Mutating a nanobody against a DUF1801 domain-containing protein

The target was a DUF1801 domain-containing protein from unclassified Caldilineaceae.

Target sequence: MHIEASDVADYIDKCPPKRQDALRILRDLALSIGEDVAENLEYGMPTYWTDGQVLCAFASQKHHMSLYLDVDLLASHRAAFGKLNCGKSCVRFTSLDKVPLDTVTAILTETRNRQAQAASKA

Starting nanobody, numbered sequentially along the chain: QVQLVESGGGLVQAGGSLRLSCAASGRISSDYAFGWFRQAPGKEREIVGAISDSEGVTYYADSVRGRVTISRDYAQNTVYLQMNSLKPEDTAVYYCAAKREFDILRFLAQGYYNYWGQGTQVTVSS

In silico complex, binder last:
């Protein structure tokens, strides 16, 4: 479902109330990865960027929330997500109870490290 | 193997509308991402927009935002690009592209897509 919003705070305020705390936790987590992390609604959802490259994104969907991560890193950490419904680049969930936030942090940290390493080699 | 064929291009006056179609041959599931790209004479190919229904993602380039819409018809195995308020600057060959399995980090780049159509010409006269 599309949510028309002016910024990420407005986006979350327009989400179902039961989801808002979870989305704010994810927002804080994404922003904590680095002082250089930028935030916008470029893909119609909260999207996070380092060095002009996407770090992650998340969205409130009709029946669940989605967290979008690097394909290779999600695959290599797949076991930590247990029985959660995962696509190649996303984790689908209805609450954060089963989402391993320490693993999410590790994935995002490594994503940023790889993006910074690529930029320094340029 | 997926083959893509664009159609619906042509000559249109500025301010007009066109709907481009991208018909796919072969099985296309909801986990395919689709991009529309365009290339004007003497310019590099650039993204127009992209969609992934399974991931709930849409993107439109700033140059077309508010004037275009991408949609899918699963029964017809077809992706559409509806273009409104056309400008002479929109004159280009338009390409449909597809990739199985969405990657949020890479889907705006033309090198991400495995399958490409041959393109359809859109010419907008003033």
């Amino acid at each position: 479902m599309h949510i028309e919003a002016s910024d990420v705070a407005d986006y979350i305020d327009k989400c179902p109330p039961k989801r808002q705390d979870a989305l704010r936790i994810l927002r804080d987590l994404a922003l904590s990865i680095g002082e250089d992390v930028a935030e916008n609604l470029e893909y119609g959802m909260p999207t996070y960027w380092t060095d002009g490259q996407v770090l992650c994104a998340f969205a409130s969907q009709k029946h669940h929330m989605s967290l979008y991560l690097d394909v290779d890193l999600l695959a290599s950490h797949r076991a930590a997500f247990g029985k959660l419904n995962c696509g190649k680049s996303c984790v689908r969930f209805t609450s954060l109870d089963k989402v391993p936030l320490d693993t999410v942090t590790a994935i995002l940290t490594e994503t940023r490290n790889r993006q910074a390493q690529a930029a320094s080699k340029a | 193997q997926v083959q893509l064929v664009e159609s619906g291009g042509g000559l249109v006056q500025a301010g007009g509308s066109l709907r481009l179609s991208c018909a796919a041959s072969g099985r296309i599931s909801s986990d395919y991402a689709f991009g529309w790209f365009r290339q004007a004479p003497g310019k590099e190919r650039e993204i127009v927009g992209a969609i992934s229904d399974s991931e709930g993602v849409t993107y439109y380039a700033d140059s077309v935002r508010g004037r275009v819409t991408i949609s899918r018809d699963y029964a017809q195995n077809t992706v559409y690009l509806q273009m409104n308020s056309l400008k002479p600057e929109d004159t280009a060959v338009y390409y449909c592209a597809a990739k199985r399995e969405f990657d949020i980090l890479r889907f705006l780049a033309q090198g991400y897509y495995n399958y490409w159509g041959q393109g359809t010409q859109v010419t907008v006269s003033s």

All structures and binding effects described here were predicted by computation, and none was measured in an experiment.

1. The first mutant put tyrosine in place of the nanobody's Thr58 (CDR2), which grazed target Tyr43 and Gly44, and asparagine in place of Arg106 (CDR3), which formed a salt bridge with target Asp70. The modelled interaction got weaker. Tyr58 only brushed Tyr43 and Asn106 found no lasting partner, but neither mutation could be blamed alone.

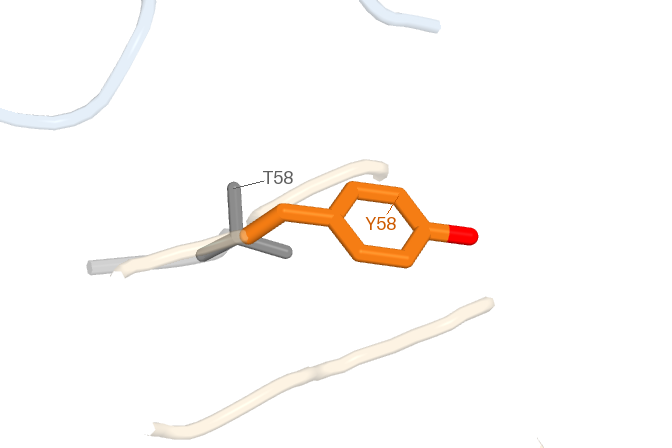
Tyrosine (orange) in place of Thr58 (gray), with no target residue (otherwise blue) near enough to draw. Only one of the repeated predictions is pictured each time, with dashes for its possible hydrogen bonds; the description keeps to bonds found in a majority of the models.

2. Two CDR3 mutations followed: methionine in place of Lys99, which had no steady contact, and arginine in place of Leu108, which rested against target Tyr43. This mutant outperformed in silico and became the parent sequence. Met99 stayed off the target, while Arg108 kept Tyr43, reached Trp49 and paired with Glu42. Arginine's long, charged side chain plausibly suited this aromatic and acidic patch. Nanobody Asp31 also gained a salt bridge to target Lys88.

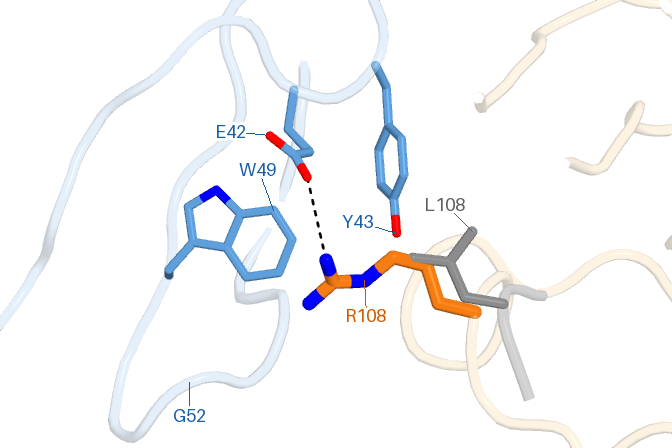
Arginine in place of Leu108, with target Glu42, Tyr43, Trp49 and Gly52.

3. In CDR3, glutamate went in place of Asp103, which touched target Val71, and valine in place of Leu105, which lay against target Val54 and Asp70. Binding was predicted to be far weaker. Both residues kept their partners, though nanobody Ile104 lost a backbone hydrogen bond to target Ser89. The contacts did little to explain so large a drop.

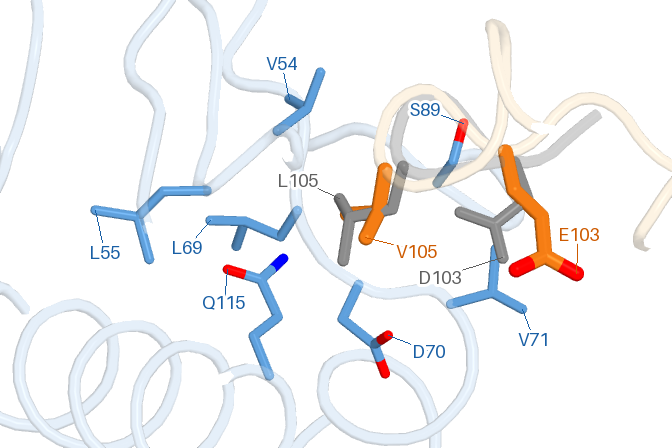
Glutamate in place of Asp103 and valine in place of Leu105, with target Val54, Asp70, Val71 and Ser89.

4. Leucine returned in place of Arg108, which contacted target Glu42, Tyr43 and Trp49. The calculation disfavored this reversal. Leu108 reached only Tyr43, and because Met99 was still present, the comparison showed that arginine itself contributed, probably through its extra reach and polar tip.

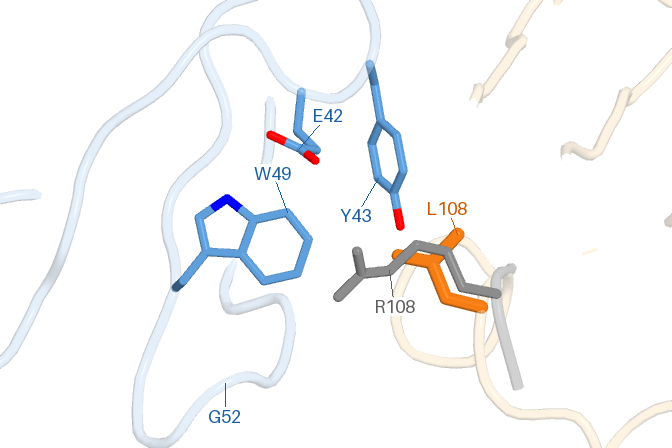
Leucine in place of Arg108, with target Glu42, Tyr43, Trp49 and Gly52.

5. This CDR3 mutant had tyrosine in place of Ile104, which sat against target Tyr43 and Tyr68 and bonded to Ser89 through its backbone, and tryptophan in place of Phe107, which also met Tyr43. It underperformed badly in silico. The complex could not be placed reliably, perhaps because two larger rings crowded the area around Tyr43.

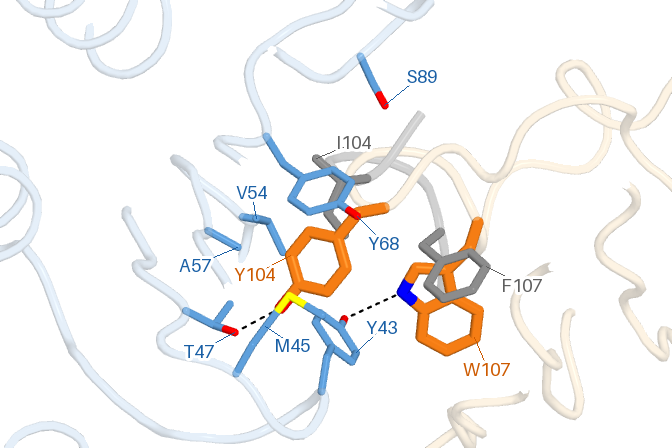
Tyrosine in place of Ile104 and tryptophan in place of Phe107, with target Tyr43, Met45, Tyr68 and Ser89.

6. Lysine was tried in place of Arg106, the salt-bridge partner of target Asp70. The mutation was predicted to be harmless, though no improvement, so the parent sequence stayed. Lys106 held no steady contact, suggesting that the bridge was dispensable, at least while the positive charge remained.

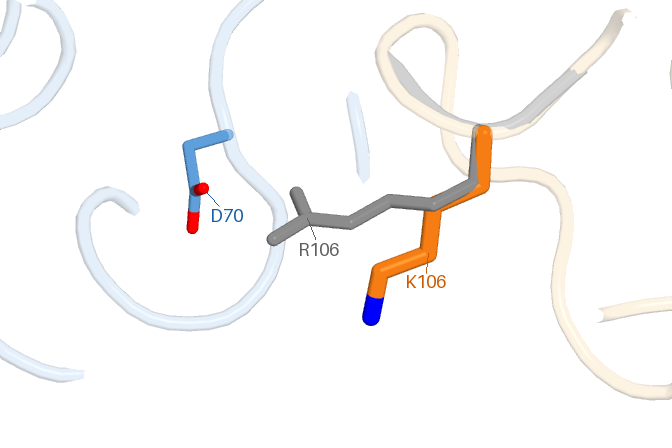
Lysine in place of Arg106, with target Asp70.

7. Tyrosine went in place of both Glu55 (CDR2) and Leu105. The glutamate had hydrogen-bonded to target Ser66 and Tyr68 and paired with Arg92, while the leucine touched target Val54 and Asp70. The mutant was predicted to bind more weakly. Tyr105 added contacts, including hydrogen bonds to the target backbone at Leu55, Tyr68 and Asp70. Tyr55 still met Tyr68, but the salt bridges to target Arg92 and Lys88 disappeared, which may have outweighed those gains.

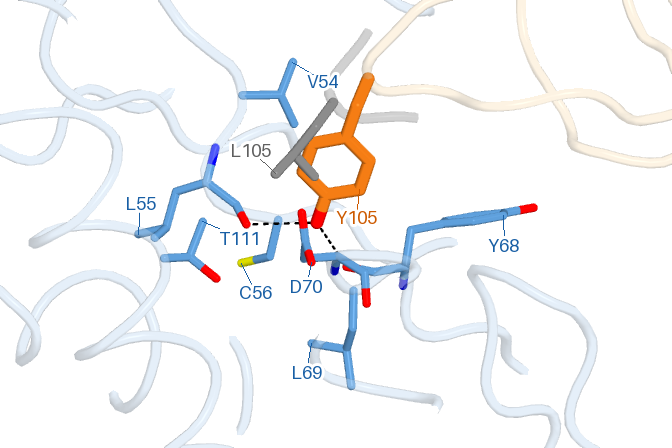
Tyrosine in place of Leu105, with target Val54, Leu55, Tyr68, Leu69 and Asp70.

8. Next came isoleucine in place of Glu55, the partner of target Ser66, Tyr68 and Arg92, and leucine in place of Ile104, which contacted target Tyr43, Tyr68 and Ser89. The calculation strongly disfavored the pair. Ile55 kept only Tyr68, and Leu104 retained both tyrosines without the backbone bond. Leaving Arg92 without its acidic partner was again a plausible cost.

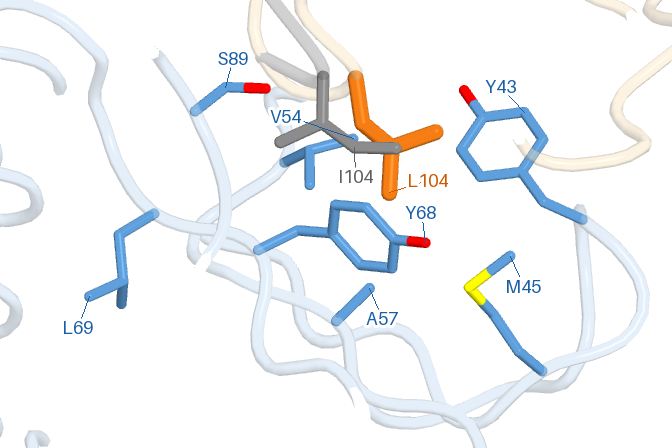
Leucine in place of Ile104, with target Tyr43, Met45, Tyr68 and Ser89.

9. This mutant carried isoleucine in place of Tyr59 (CDR2), which leaned on target Glu42 and Tyr43, and asparagine in place of Asp103, next to target Val71. The modelled interaction got much weaker. Ile59 no longer reached Glu42, Asn103 still touched Val71, and the bond from nanobody Ile104 to target Ser89 vanished. Losing either the ring or the charge might have been responsible.

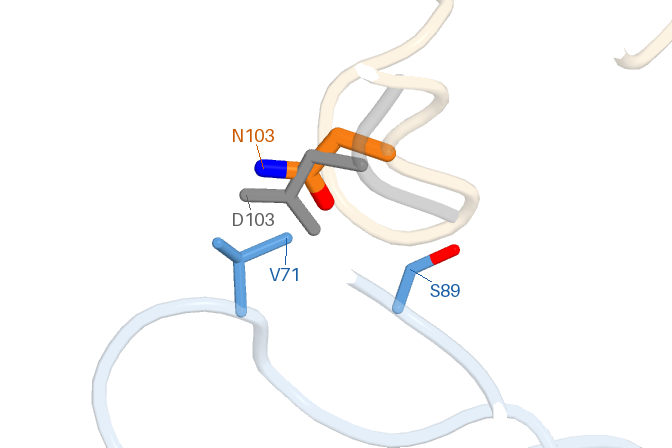
Asparagine in place of Asp103, with target Val71 and Ser89.

10. Asparagine was put in place of Phe102, a CDR3 residue lying against target Tyr68. The mutation was predicted to be harmful. Asn102 made a backbone hydrogen bond to target Ser89 but left Tyr68, and nanobody Asp31 and Glu101 lost their contacts with target Lys88. The ring probably helped seat the loop as well as covering Tyr68.

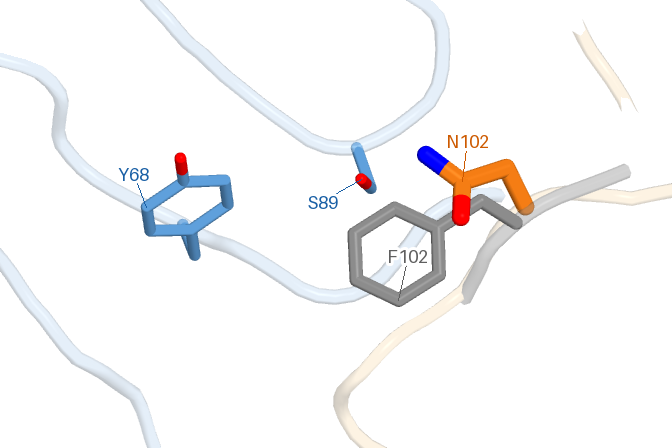
Asparagine in place of Phe102, with target Tyr68 and Ser89.

11. Glycine in place of Asp103, beside target Val71, was combined with phenylalanine in place of Arg108, which engaged target Glu42, Tyr43 and Trp49. The mutant fell far below the parent sequence in silico. No dependable binding arrangement emerged. Glycine may have loosened CDR3, and phenylalanine could not supply arginine's polar interactions.

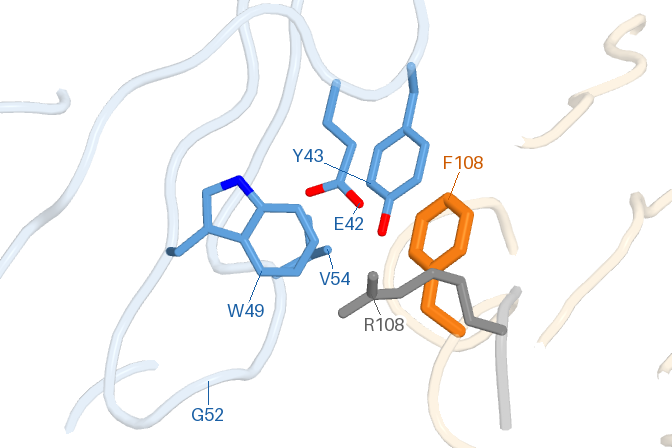
Phenylalanine in place of Arg108, with target Glu42, Tyr43, Trp49 and Gly52.

12. Tryptophan went in place of Asp53 (CDR2) and serine in place of Ala109 (CDR3), two residues without steady target contacts. This mutant was predicted to bind more tightly and became the parent sequence. Neither new residue engaged the target, so the contacts left the gain largely unexplained. Nanobody Glu55 now nestled against target Tyr68, while Ile104 lost its bond to target Ser89, showing that this bond was not essential.

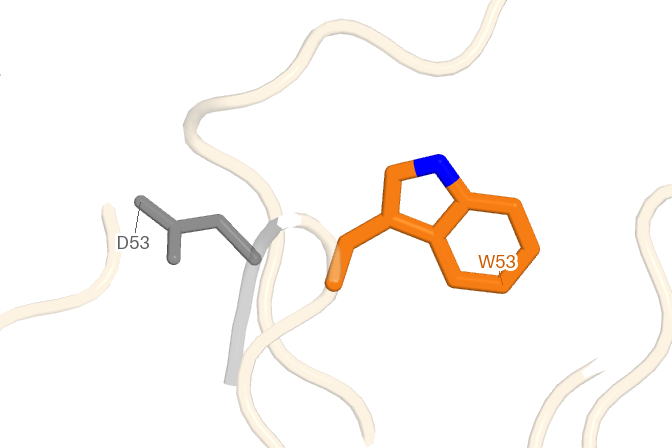
Tryptophan in place of Asp53, with no target residue near enough to draw.

13. Isoleucine was tried in place of Glu101 (CDR3), which at this stage formed a salt bridge with target Lys88. The calculation favored the mutation, and it joined the parent sequence. Ile101 lay against both Lys88 and target Val71, and nanobody Asp103 no longer sat close to the like charge of target Asp70. Lysine has a nonpolar stem, so hydrophobic contact may have served better here, especially with nanobody Asp31 already supplying a countercharge.

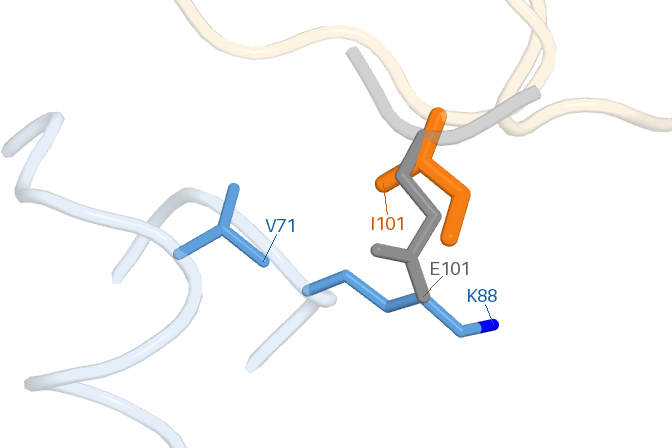
Isoleucine in place of Glu101, with target Val71 and Lys88.

14. This mutant placed tyrosine in place of Asp103, which touched target Val71, and glutamate in place of Leu105, which touched target Val54 and Asp70. Predicted binding weakened sharply. Tyr103 spread across target Leu69, Asp70, Val71 and Ser89, and Glu105 turned to Gln53 and Val54. Meanwhile nanobody Ile104 left target Tyr68 and Asp31 lost its salt bridge. The new contacts apparently came at the expense of established ones.

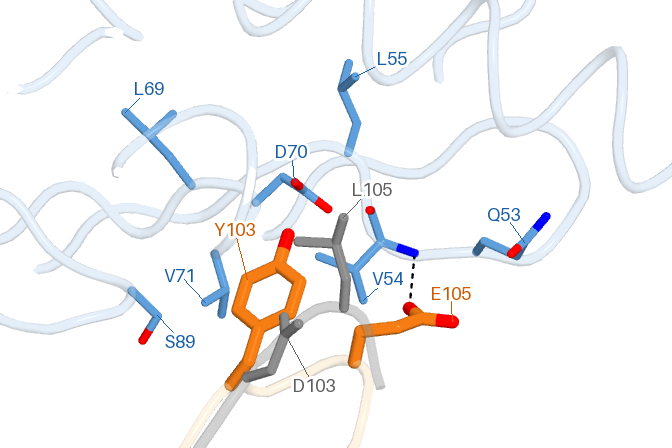
Tyrosine in place of Asp103 and glutamate in place of Leu105, with target Gln53, Val54, Leu69, Asp70, Val71 and Ser89.

15. Alanine went in place of Met99, which had no steady contact, and proline in place of Arg108, which by now lay against target Tyr43 and Trp49 and hydrogen-bonded to the Gly52 backbone. The pair was predicted to be very harmful. Ala99 stayed off the target and Pro108 only grazed Tyr43. Lost reach at 108 was a likely cause, though either mutation could also have reshaped CDR3.

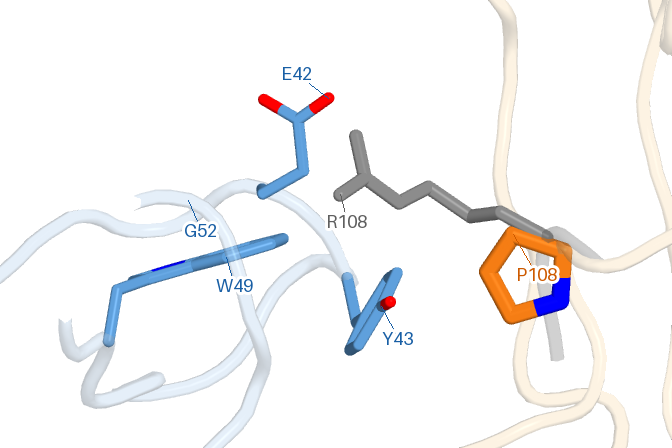
Proline in place of Arg108, with target Glu42, Tyr43, Trp49 and Gly52.

16. Phenylalanine in place of Glu55, which held target Tyr68 and Arg92, came with glutamine in place of Phe102, which contacted target Tyr68 and, through its backbone, Ser89. The mutant underperformed by a wide margin in silico. Its position on the target was uncertain, possibly because two partners of Tyr68 and the bridge to Arg92 were disturbed at once.

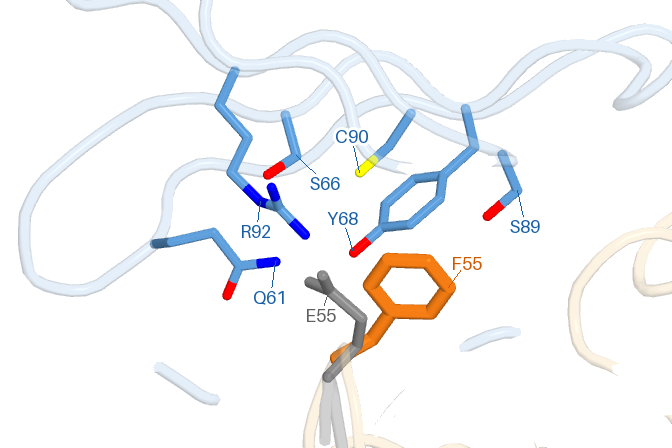
Phenylalanine in place of Glu55, laid onto the parent sequence's pose, with target Ser66, Tyr68 and Arg92.

17. Arginine was put in place of Tyr59, which rested on target Glu42 and Tyr43, and phenylalanine in place of Arg106, which paired with target Asp70. The calculation heavily disfavored this mutant. It gave no trustworthy complex, so the cause remained open, although the mutations removed both an aromatic contact and a positive charge near an acid.

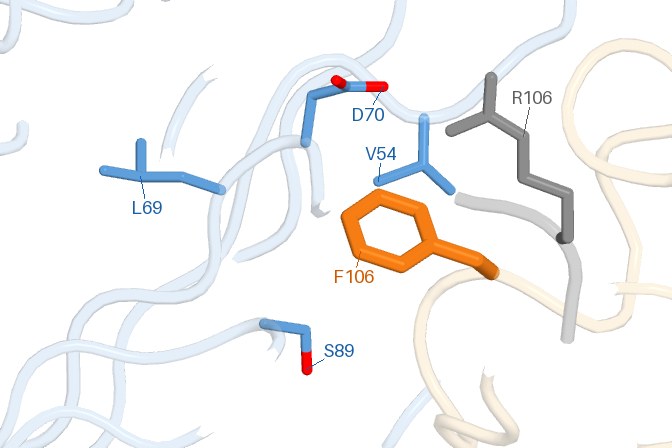
Phenylalanine in place of Arg106, with target Val54, Leu69, Asp70 and Ser89.

The best design was mutant 13, carrying Trp53, Met99, Ile101, Arg108 and Ser109. It was predicted to bind far more tightly than the starting nanobody, with a confidently modelled interface.

Final sequence: QVQLVESGGGLVQAGGSLRLSCAASGRISSDYAFGWFRQAPGKEREIVGAISWSEGVTYYADSVRGRVTISRDYAQNTVYLQMNSLKPEDTAVYYCAAMRIFDILRFRSQGYYNYWGQGTQVTVSS

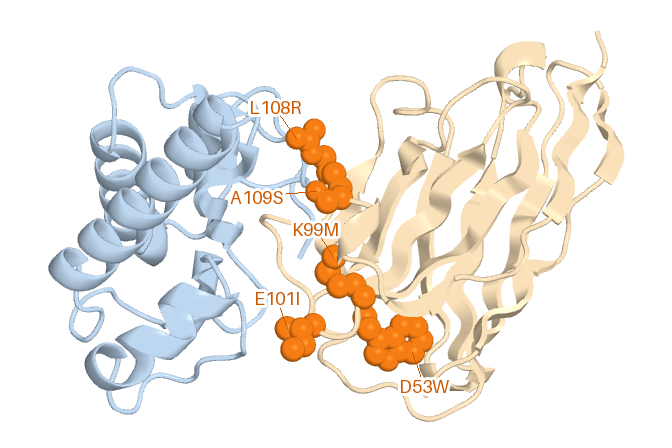
The final complex, with the target pale blue, the nanobody pale orange and the mutated side chains as orange spheres.

The predictions favored a nanobody that covered target Tyr43 and Tyr68 with hydrophobic and aromatic side chains: Val57 and Tyr59 from CDR2, and Phe102, Ile104 and Phe107 from CDR3. Nearby, they favored Leu105 against target Val54 and Asp70, isoleucine at 101 against target Val71 and Lys88, and arginine at 108 reaching target Tyr43, Trp49 and Gly52. Salt bridges joined nanobody Asp31, Glu55, Arg65 and Arg106 to target Lys88, Arg92, Glu42 and Asp70, respectively, although lysine served about as well at 106. Trp53 and Ser109 were favored as a pair, without steady target contacts.

The calculations argued against leucine at 108 and asparagine at 102, each tested alone. Every mutant that altered nanobody Glu55, Tyr59, Asp103, Ile104, Leu105 or Phe107 also did worse in silico, but these mutations always came in pairs, so the case for keeping each was less certain. Bulkier residues that added contacts while established ones were lost brought no predicted benefit.